# Side-chain swaps in a minibinder against an Immunity protein 35 domain

The target is an Immunity protein 35 domain-containing protein from Flavobacteriales, possibly represented here by a single domain.

Target sequence: MLNKEEIKEIAKRYVKEIQEEINIELIILSEMTINKSYGSIYFWGAKDSKKHRLAGNGPFLVESKAGRVLQFGTADPTEYYITQYENGTWKPGSNDVWYPN

The starting binder has 93 residues: SEAEMEQEINQLIGKILKKAKKKGPKTPEELAEAIEEAAEEVLEEIGDKYSEKFKKALKEGVEEIKKEILDLNLTADDVEETKDGAFFIPLDV

A model of the two together, with the target as the first chain:
């Protein structure tokens, strides 16, 4: 089981990889982070919204068990994905999952 | 709460942009039109899931993006999708 500091580090690495892909400075919106017993859900966005507009930047879960990252979708509210995950009914696709090194 | 609404609006705008690009627009004017069509489709799909205040804010965001596209002469190729399904639009050229 990873502690809060370890999963936050994984979240930073995930966002950094997106930042490197798109060459836009990104930040984690720490005030919006949702902490759960099974991990934490992180929100993110562009550091300078006046230079870039981001859309479809949904939050992601980092699981505390092994640091698996699950990217939430955009079709439904965030609470829907949280509920589906907690009920064991969400079926993420292969592109929705990211593993740390 | 307002930050939460903005995040949900950004998620739905991502869906709108994806639908718009699938329509195959070639010019900035065609892209703006495709975005309007996609926005109408998404507004129909979400129905009563969201408040009228939320839907108004979503429509305002769509109009803002259409203006950016037309003012900056952006095409569908300028609206890039990431591997994670997000989109970004350059506002500073």
């Amino acid at each position: 089981m990873l502690n809060k500091e370890e999963i936050k580090e994984i979240a930073k690495r995930y966002v950094k990889e997106i930042q490197e892909e798109i060459n836009i400075e990104l930040i984690i919106l720490s005030e919006m982070t949702i902490n759960k017993s099974y991990g934490s859900i992180y929100f993110w966005g562009a550091k300078d919204s006046k230079k870039h507009r981001l859309a479809g930047n949904g939050p992601f879960l980092v699981e505390s068990k092994a640091g698996r990252v699950l990217q939430f979708g955009t079709a439904d509210p965030t609470e829907y994905y949280i509920t589906q995950y907690e009920n064991g009914t969400w079926k993420p696709g292969s592109n929705d999952v990211w593993y740390p090194n | 709460s307002e930050a939460e609404m903005e995040q949900e609006i950004n998620q739905l705008i991502g869906k709108i942009l994806k639908k718009a690009k699938k329509k195959g627009p070639k010019t900035p004017e065609e892209l703006a039109e495709a975005i309007e069509e996609a926005a109408e489709e998404v507004l129909e799909e979400i129905g009563d899931k969201y408040s009228e205040k939320f839907k108004k804010a979503l429509k305002e965001g769509v109009e803002e993006i259409k203006k950016e596209i037309l003012d900056l002469n952006l095409t569908a190729d300028d609206v890039e999708e990431t591997k994670d399904g997000a989109f970004f639009i350059p506002l500073d050229v």

The site centres on target residues Lys51 to Gly56, whose backbone offers hydrogen bonds to the binder's second strand and nearby segments. Target Ile18, Glu21 and Ile22 meet the binder's hairpin, while target Met32, Phe43 and Thr74 to Thr78 face its first helix.

All structures here are models, and every outcome is predicted from them rather than measured. Each step makes swaps in the incumbent, the best binder so far, and is compared with it.

Step 1. Glutamate 4 to lysine, lysine 15 to glutamate and phenylalanine 88 to tyrosine leave computed binding about level. In the first helix, Glu15 gains a hydrogen bond to target Thr74, while Lys4 only grazes target Met32. The ring at binder position 88 still rests on target Ile22 and Ile24. The swaps are dropped.

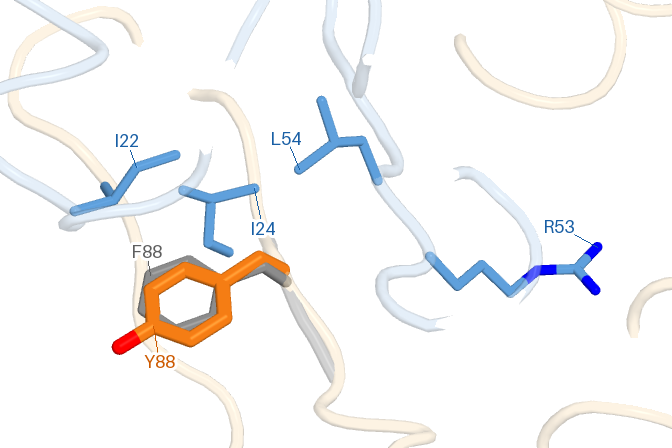
Phenylalanine 88 to tyrosine, with the old side chain gray, the new one orange, and target Ile22, Ile24, Arg53 and Leu54 blue. Here and below, any dashes link polar atoms that lie close in one sampled model; the text counts only contacts that most of the models share.

Step 2. Tyrosine 50 to tryptophan with leucine 91 to proline is expected to hurt. The original loop residues lie against target Pro77 and Lys50 to Arg53, respectively. Proline lacks an amide hydrogen and might disrupt the backbone bond to target Lys51, but the variant cannot be placed reliably and neither swap is isolated.

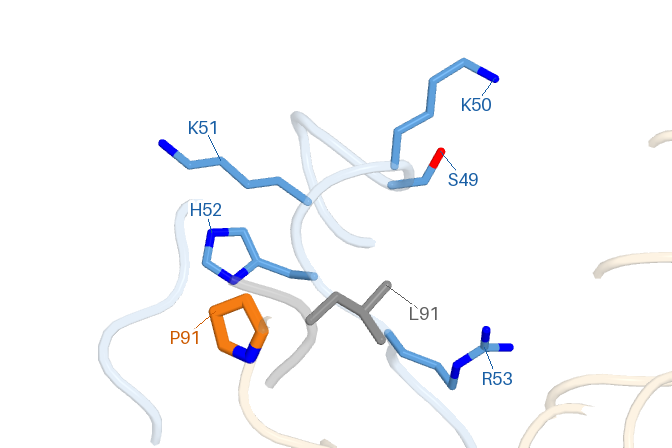
Leucine 91 to proline, beside target Ser49 to Arg53.

Step 3. Phenylalanine 87 to lysine sends computed binding sharply down. Binder Phe87, in the second strand, pairs its backbone with target Ala55. The new complex is too uncertain to interpret, though the lost ring may have supported the binder's own fold.

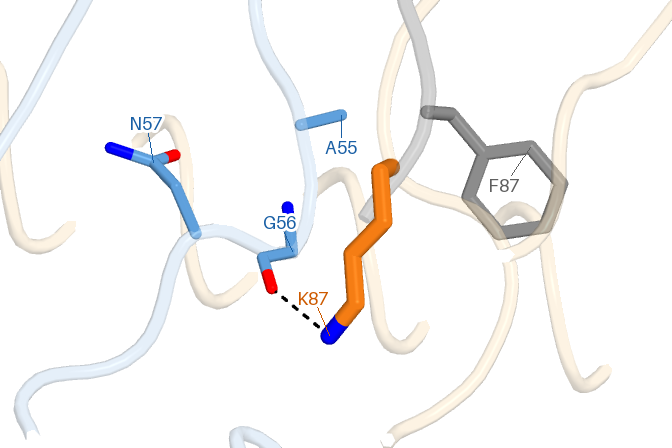
Phenylalanine 87 to lysine, near target Ala55, Gly56 and Asn57.

Step 4. For phenylalanine 87 to tyrosine, the predicted effect is neutral, and the incumbent stays. The backbone bond to target Ala55 survives. Set beside lysine, this suggests that an aromatic ring matters here and an added hydroxyl does not.

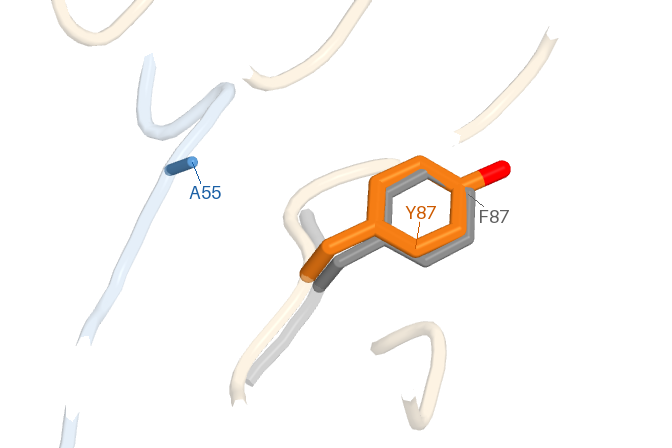
Phenylalanine 87 to tyrosine, with target Ala55.

Step 5. Glutamate 80 to arginine with aspartate 84 to asparagine is expected to help greatly, and both enter the incumbent. Arg80, on the first strand, newly reaches target Ile22 and hydrogen-bonds to its backbone. In the hairpin loop, Asn84 trades a hydrogen bond with target Tyr14 for one with Gln71 and adds contact with target Trp44. Removing a negative charge near target Glu21 probably relieves repulsion, although the credit cannot be divided.

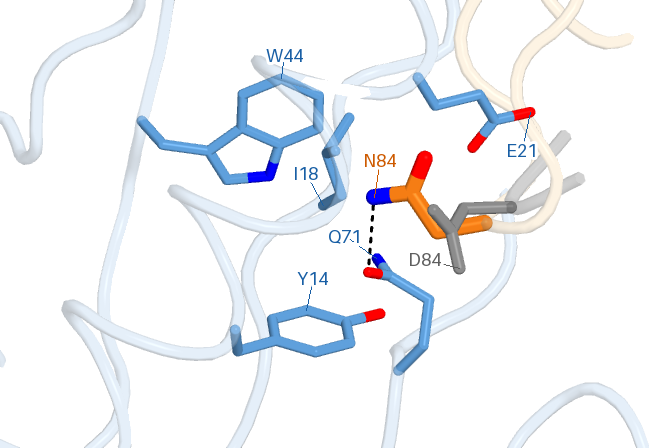
Aspartate 84 to asparagine, among target Tyr14, Ile18, Glu21, Trp44 and Gln71.

Step 6. Glycine 61 to glutamate makes little difference to computed binding and is not kept. It adds a salt bridge from the third helix to target Arg53, perhaps a redundant one given binder Glu64 and Glu68 nearby.

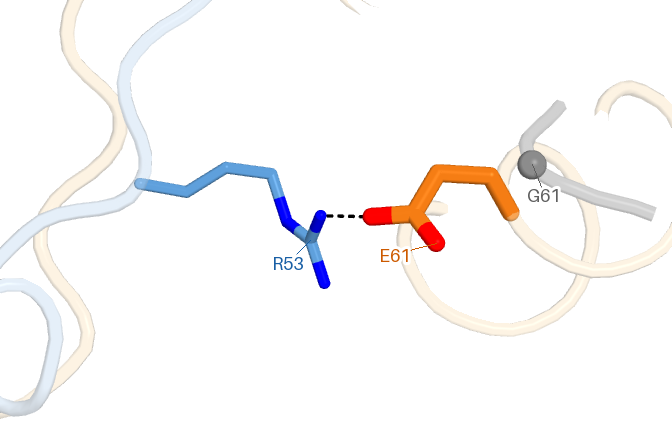
Glycine 61 to glutamate, with target Arg53.

Step 7. With isoleucine 89 to leucine, computed binding goes down. This second-strand residue keeps its backbone bond and packing with target Arg53, yet binder Arg80 lets go of target Ile22. Isoleucine's branching near the backbone suits strands and may hold the hairpin in better shape.

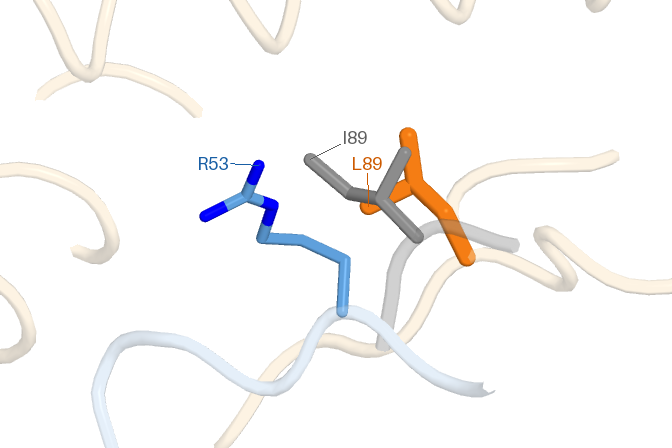
Isoleucine 89 to leucine, beside target Arg53.

Step 8. The predicted effect of isoleucine 13 to tyrosine is negative. Ile13, in the first helix, sits against target Ala55, whereas tyrosine only brushes it and target Arg53. Binder Phe88 also loses target Trp44, so the ring may be too bulky for a close fit.

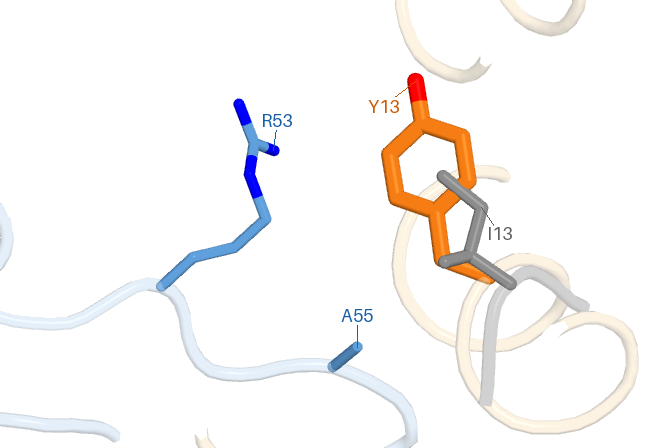
Isoleucine 13 to tyrosine, near target Arg53 and Ala55.

Step 9. Asparagine 84 to leucine is expected to hurt badly. Leucine touches target Tyr14 and Ile18 but cannot hydrogen-bond to target Gln71, and binder Arg80 and Thr82 lose contacts too. As the two side chains are similar in size, the loop appears to need asparagine's polar amide or its ease in turns.

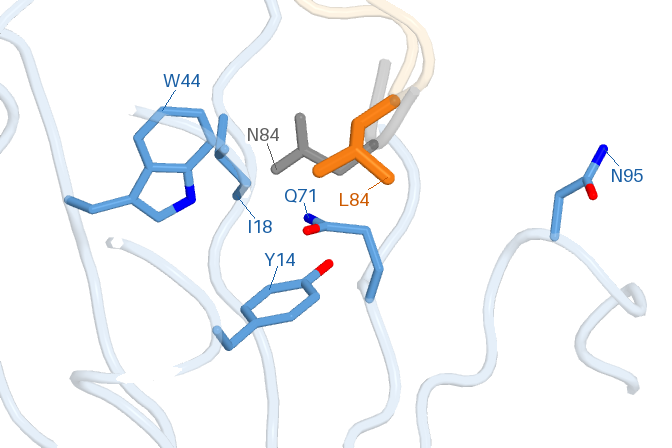
Asparagine 84 to leucine, among target Tyr14, Ile18, Trp44 and Gln71.

Step 10. Glutamate 8 to alanine, arginine 80 to leucine and leucine 91 to aspartate together lower computed binding. Binder Ala8 loses target Pro77, and binder Leu80 loses target Ile22. Asp91 gives up the backbone bond to target Lys51 and most of leucine's packing. Any of these losses could contribute.

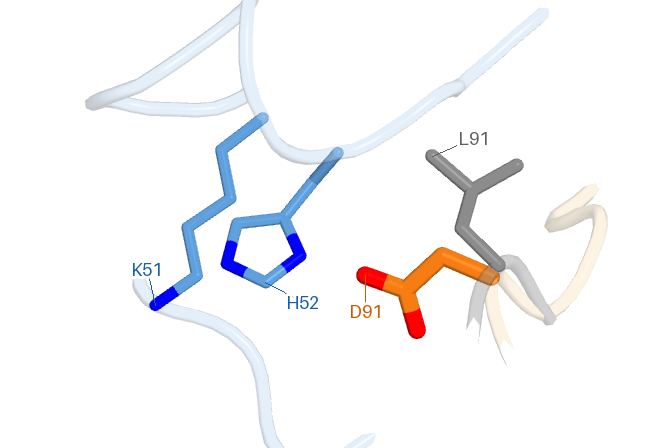
Leucine 91 to aspartate near target Lys51 and His52, with the old binder laid onto the new pose.

Step 11. Lysine 83 to histidine raises computed binding and joins the incumbent. This loop residue keeps its packing and backbone hydrogen bond with target Glu21 and adds a side-chain hydrogen bond to it, a plausible source of the gain.

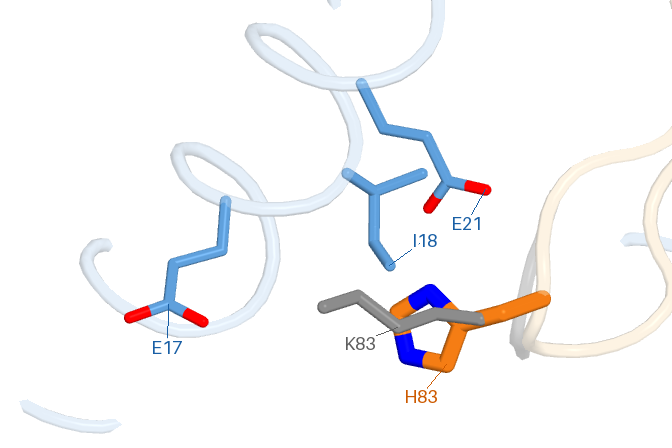
Lysine 83 to histidine, beside target Glu17, Ile18 and Glu21.

Step 12. Asparagine 10 to alanine, tyrosine 50 to phenylalanine and aspartate 92 to asparagine are expected neither to help nor to hurt, and are set aside. Binder Ala10 loses a hydrogen bond to target Asn57 but keeps the backbone bond to Gly56. Binder Phe50 still covers target Pro77, while Asn92 loosens from target Lys51. The lost contacts seem dispensable.

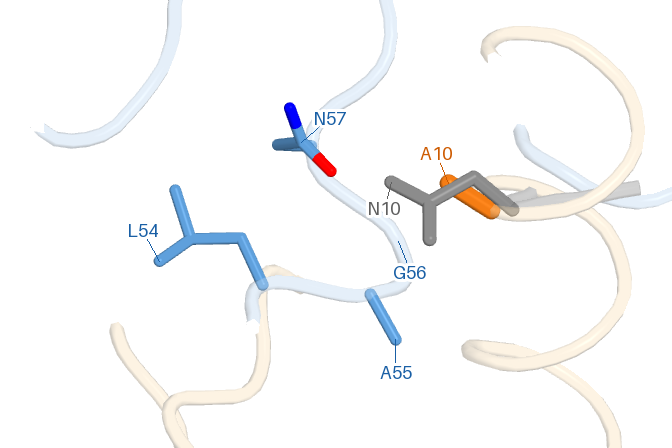
Asparagine 10 to alanine, alongside target Leu54 to Asn57.

Step 13. Glycine 85 to tyrosine has a strongly negative predicted effect. The glycine opens the second strand, just touching target Ala55 and Gly56. No dependable arrangement emerges for the variant; a large ring might crowd the interface or distort the turn.

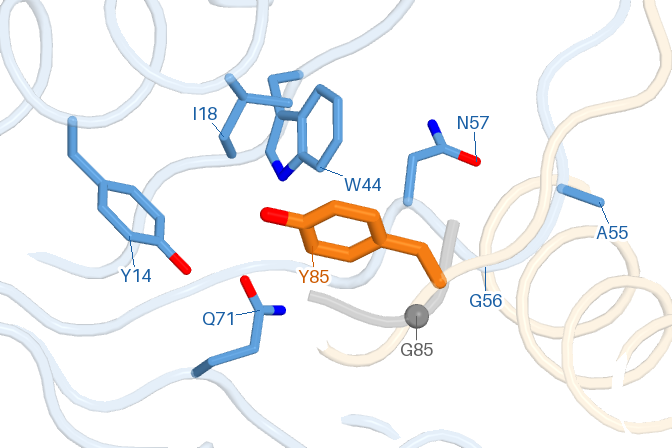
Glycine 85 to tyrosine, with target residues including Trp44, Ala55, Gly56 and Asn57.

Step 14. After phenylalanine 88 to valine, computed binding holds steady and the incumbent stands. The smaller side chain gives up target Ile22, Leu26 and Trp44, keeps Ile24 and Leu54, and gains His52. This largely nonpolar patch apparently accepts a compact, strand-favoring residue as readily as a ring.

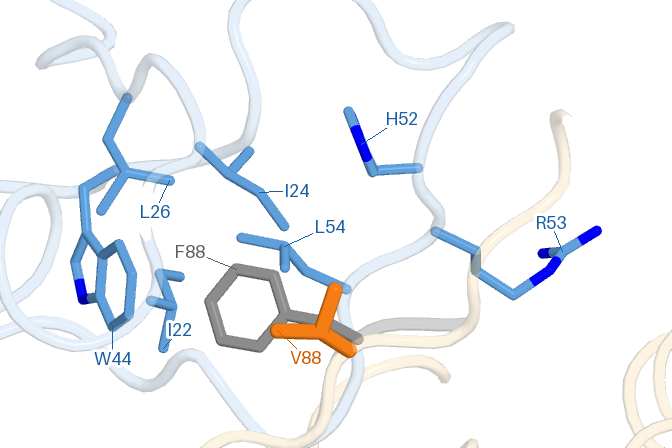
Phenylalanine 88 to valine, among target Ile22, Ile24, Leu26, Trp44, His52 and Leu54.

Step 15. Leucine 12 to alanine, tyrosine 50 to histidine and glutamate 81 to arginine drive computed binding far down. Binder positions 50 and 8 both lose target Pro77, and binder Gln11 leaves target Gly58 and Thr74. Binder positions 12 and 81 have only marginal contacts beforehand. The first-helix side seems to loosen, though no single swap can be blamed.

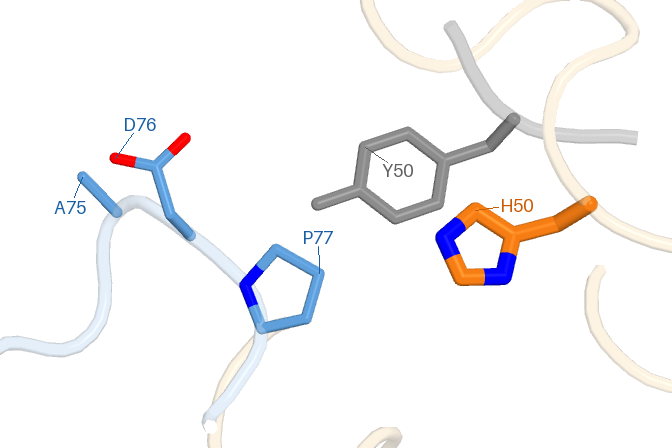
Tyrosine 50 to histidine, near target Ala75, Asp76 and Pro77.

Step 16. For asparagine 84 to leucine with leucine 91 to aspartate, the predicted effect is large and negative. The hydrogen bond to target Gln71 disappears, as do the backbone bond to target Lys51 and most packing around it. Echoing steps 9 and 10, this likely weakens both ends of the second strand.

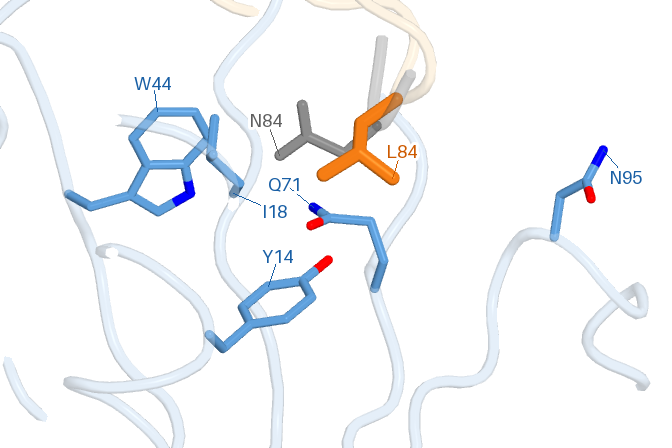
Asparagine 84 to leucine, with target Tyr14, Ile18, Trp44 and Gln71.

Step 17. Glutamate 4 to leucine, asparagine 10 to alanine and histidine 83 to lysine are expected to help, and all are carried forward. Leu4 settles against target Phe43, where glutamate had no steady contact, and the first helix also gains packing on target Met32 and Ala75. Ala10 and Lys83 shed side-chain hydrogen bonds to target Asn57 and Glu21, respectively. Better nonpolar contact plausibly outweighs these losses, but leucine is not tested alone.

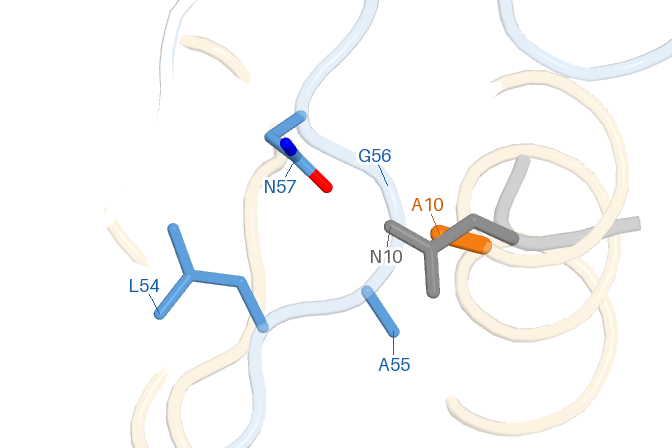
Asparagine 10 to alanine, beside target Leu54, Ala55, Gly56 and Asn57.

Step 18. Lysine 15 to aspartate, glycine 61 to glutamate and phenylalanine 88 to valine have a positive predicted effect, giving a new incumbent. Asp15 exchanges contact with target Ala75 for a hydrogen bond to Thr74, binder Glu61 pairs with target Arg53, and Val88 retains target Ile24. The latter two swaps are neutral alone in earlier steps, which hints at Asp15. However, glutamate makes a similar bond in step 1 without net gain, so the combination may matter.

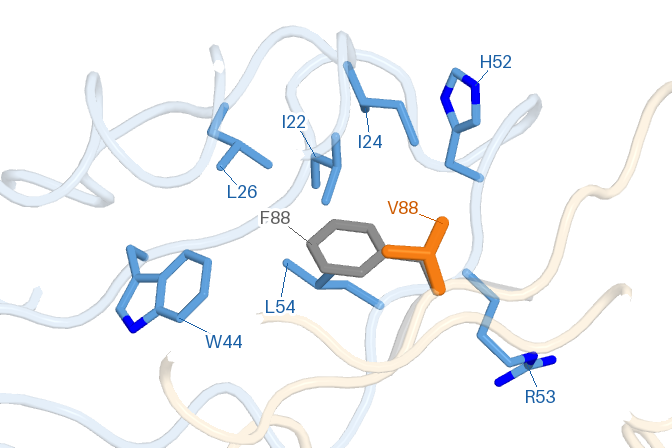
Phenylalanine 88 to valine, near target Ile22, Ile24, Leu26, Trp44 and Leu54.

Step 19. Leucine 17 to phenylalanine leaves computed binding essentially unchanged and is not adopted. Either side chain only skims target Ala55 from the first helix, so the ring seems to add nothing useful.

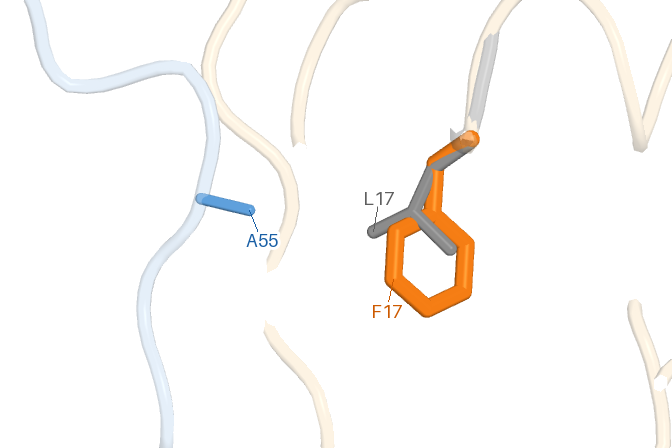
Leucine 17 to phenylalanine, with target Ala55.

The best design is the incumbent from step 18, predicted to bind far better than the start. It differs by Leu4, Ala10, Asp15, Glu61, Arg80, Asn84 and Val88.

Final sequence: SEALMEQEIAQLIGDILKKAKKKGPKTPEELAEAIEEAAEEVLEEIGDKYSEKFKKALKEEVEEIKKEILDLNLTADDVRETKNGAFVIPLDV

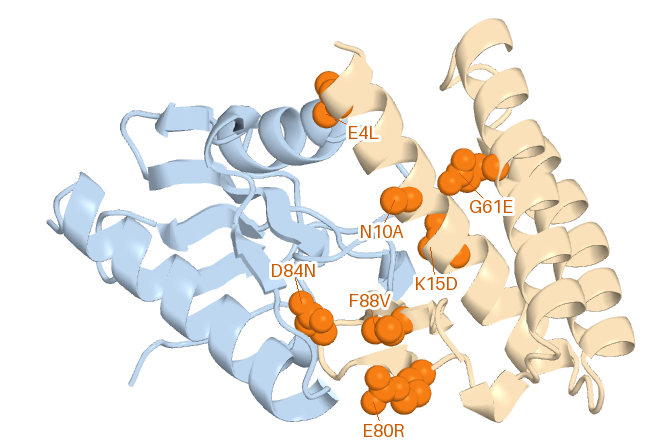
The final complex, with the target pale blue, the binder pale orange and side chains that differ from the start as orange spheres.

The predictions favor a binder whose backbone pairs with target Ala55, Arg53 and Lys51 through positions 87, 89 and 91, best served by an aromatic residue, isoleucine and leucine, respectively. In the hairpin they favor Gly85, Asn84 bonded to target Gln71, and Arg80 reaching the backbone of target Ile22. Binder position 88 accepts a ring or valine, and position 83 accepts lysine or histidine, with histidine ahead when compared alone.

Elsewhere, the favored design places Leu4 on target Met32 and Phe43, Ile13 on target Ala55, Asp15 at target Thr74, and Glu8 and Tyr50 at target Pro77, with glutamates around target Arg53. Several of these preferences rest on grouped swaps.

The clearest things to avoid in the binder are tyrosine at 13 or 85, leucine at 84 or 89, and lysine at 87. Proline or aspartate at 91 and histidine or tryptophan at 50 are also suspect. An extra salt bridge or hydrogen bond does not by itself ensure better predicted binding.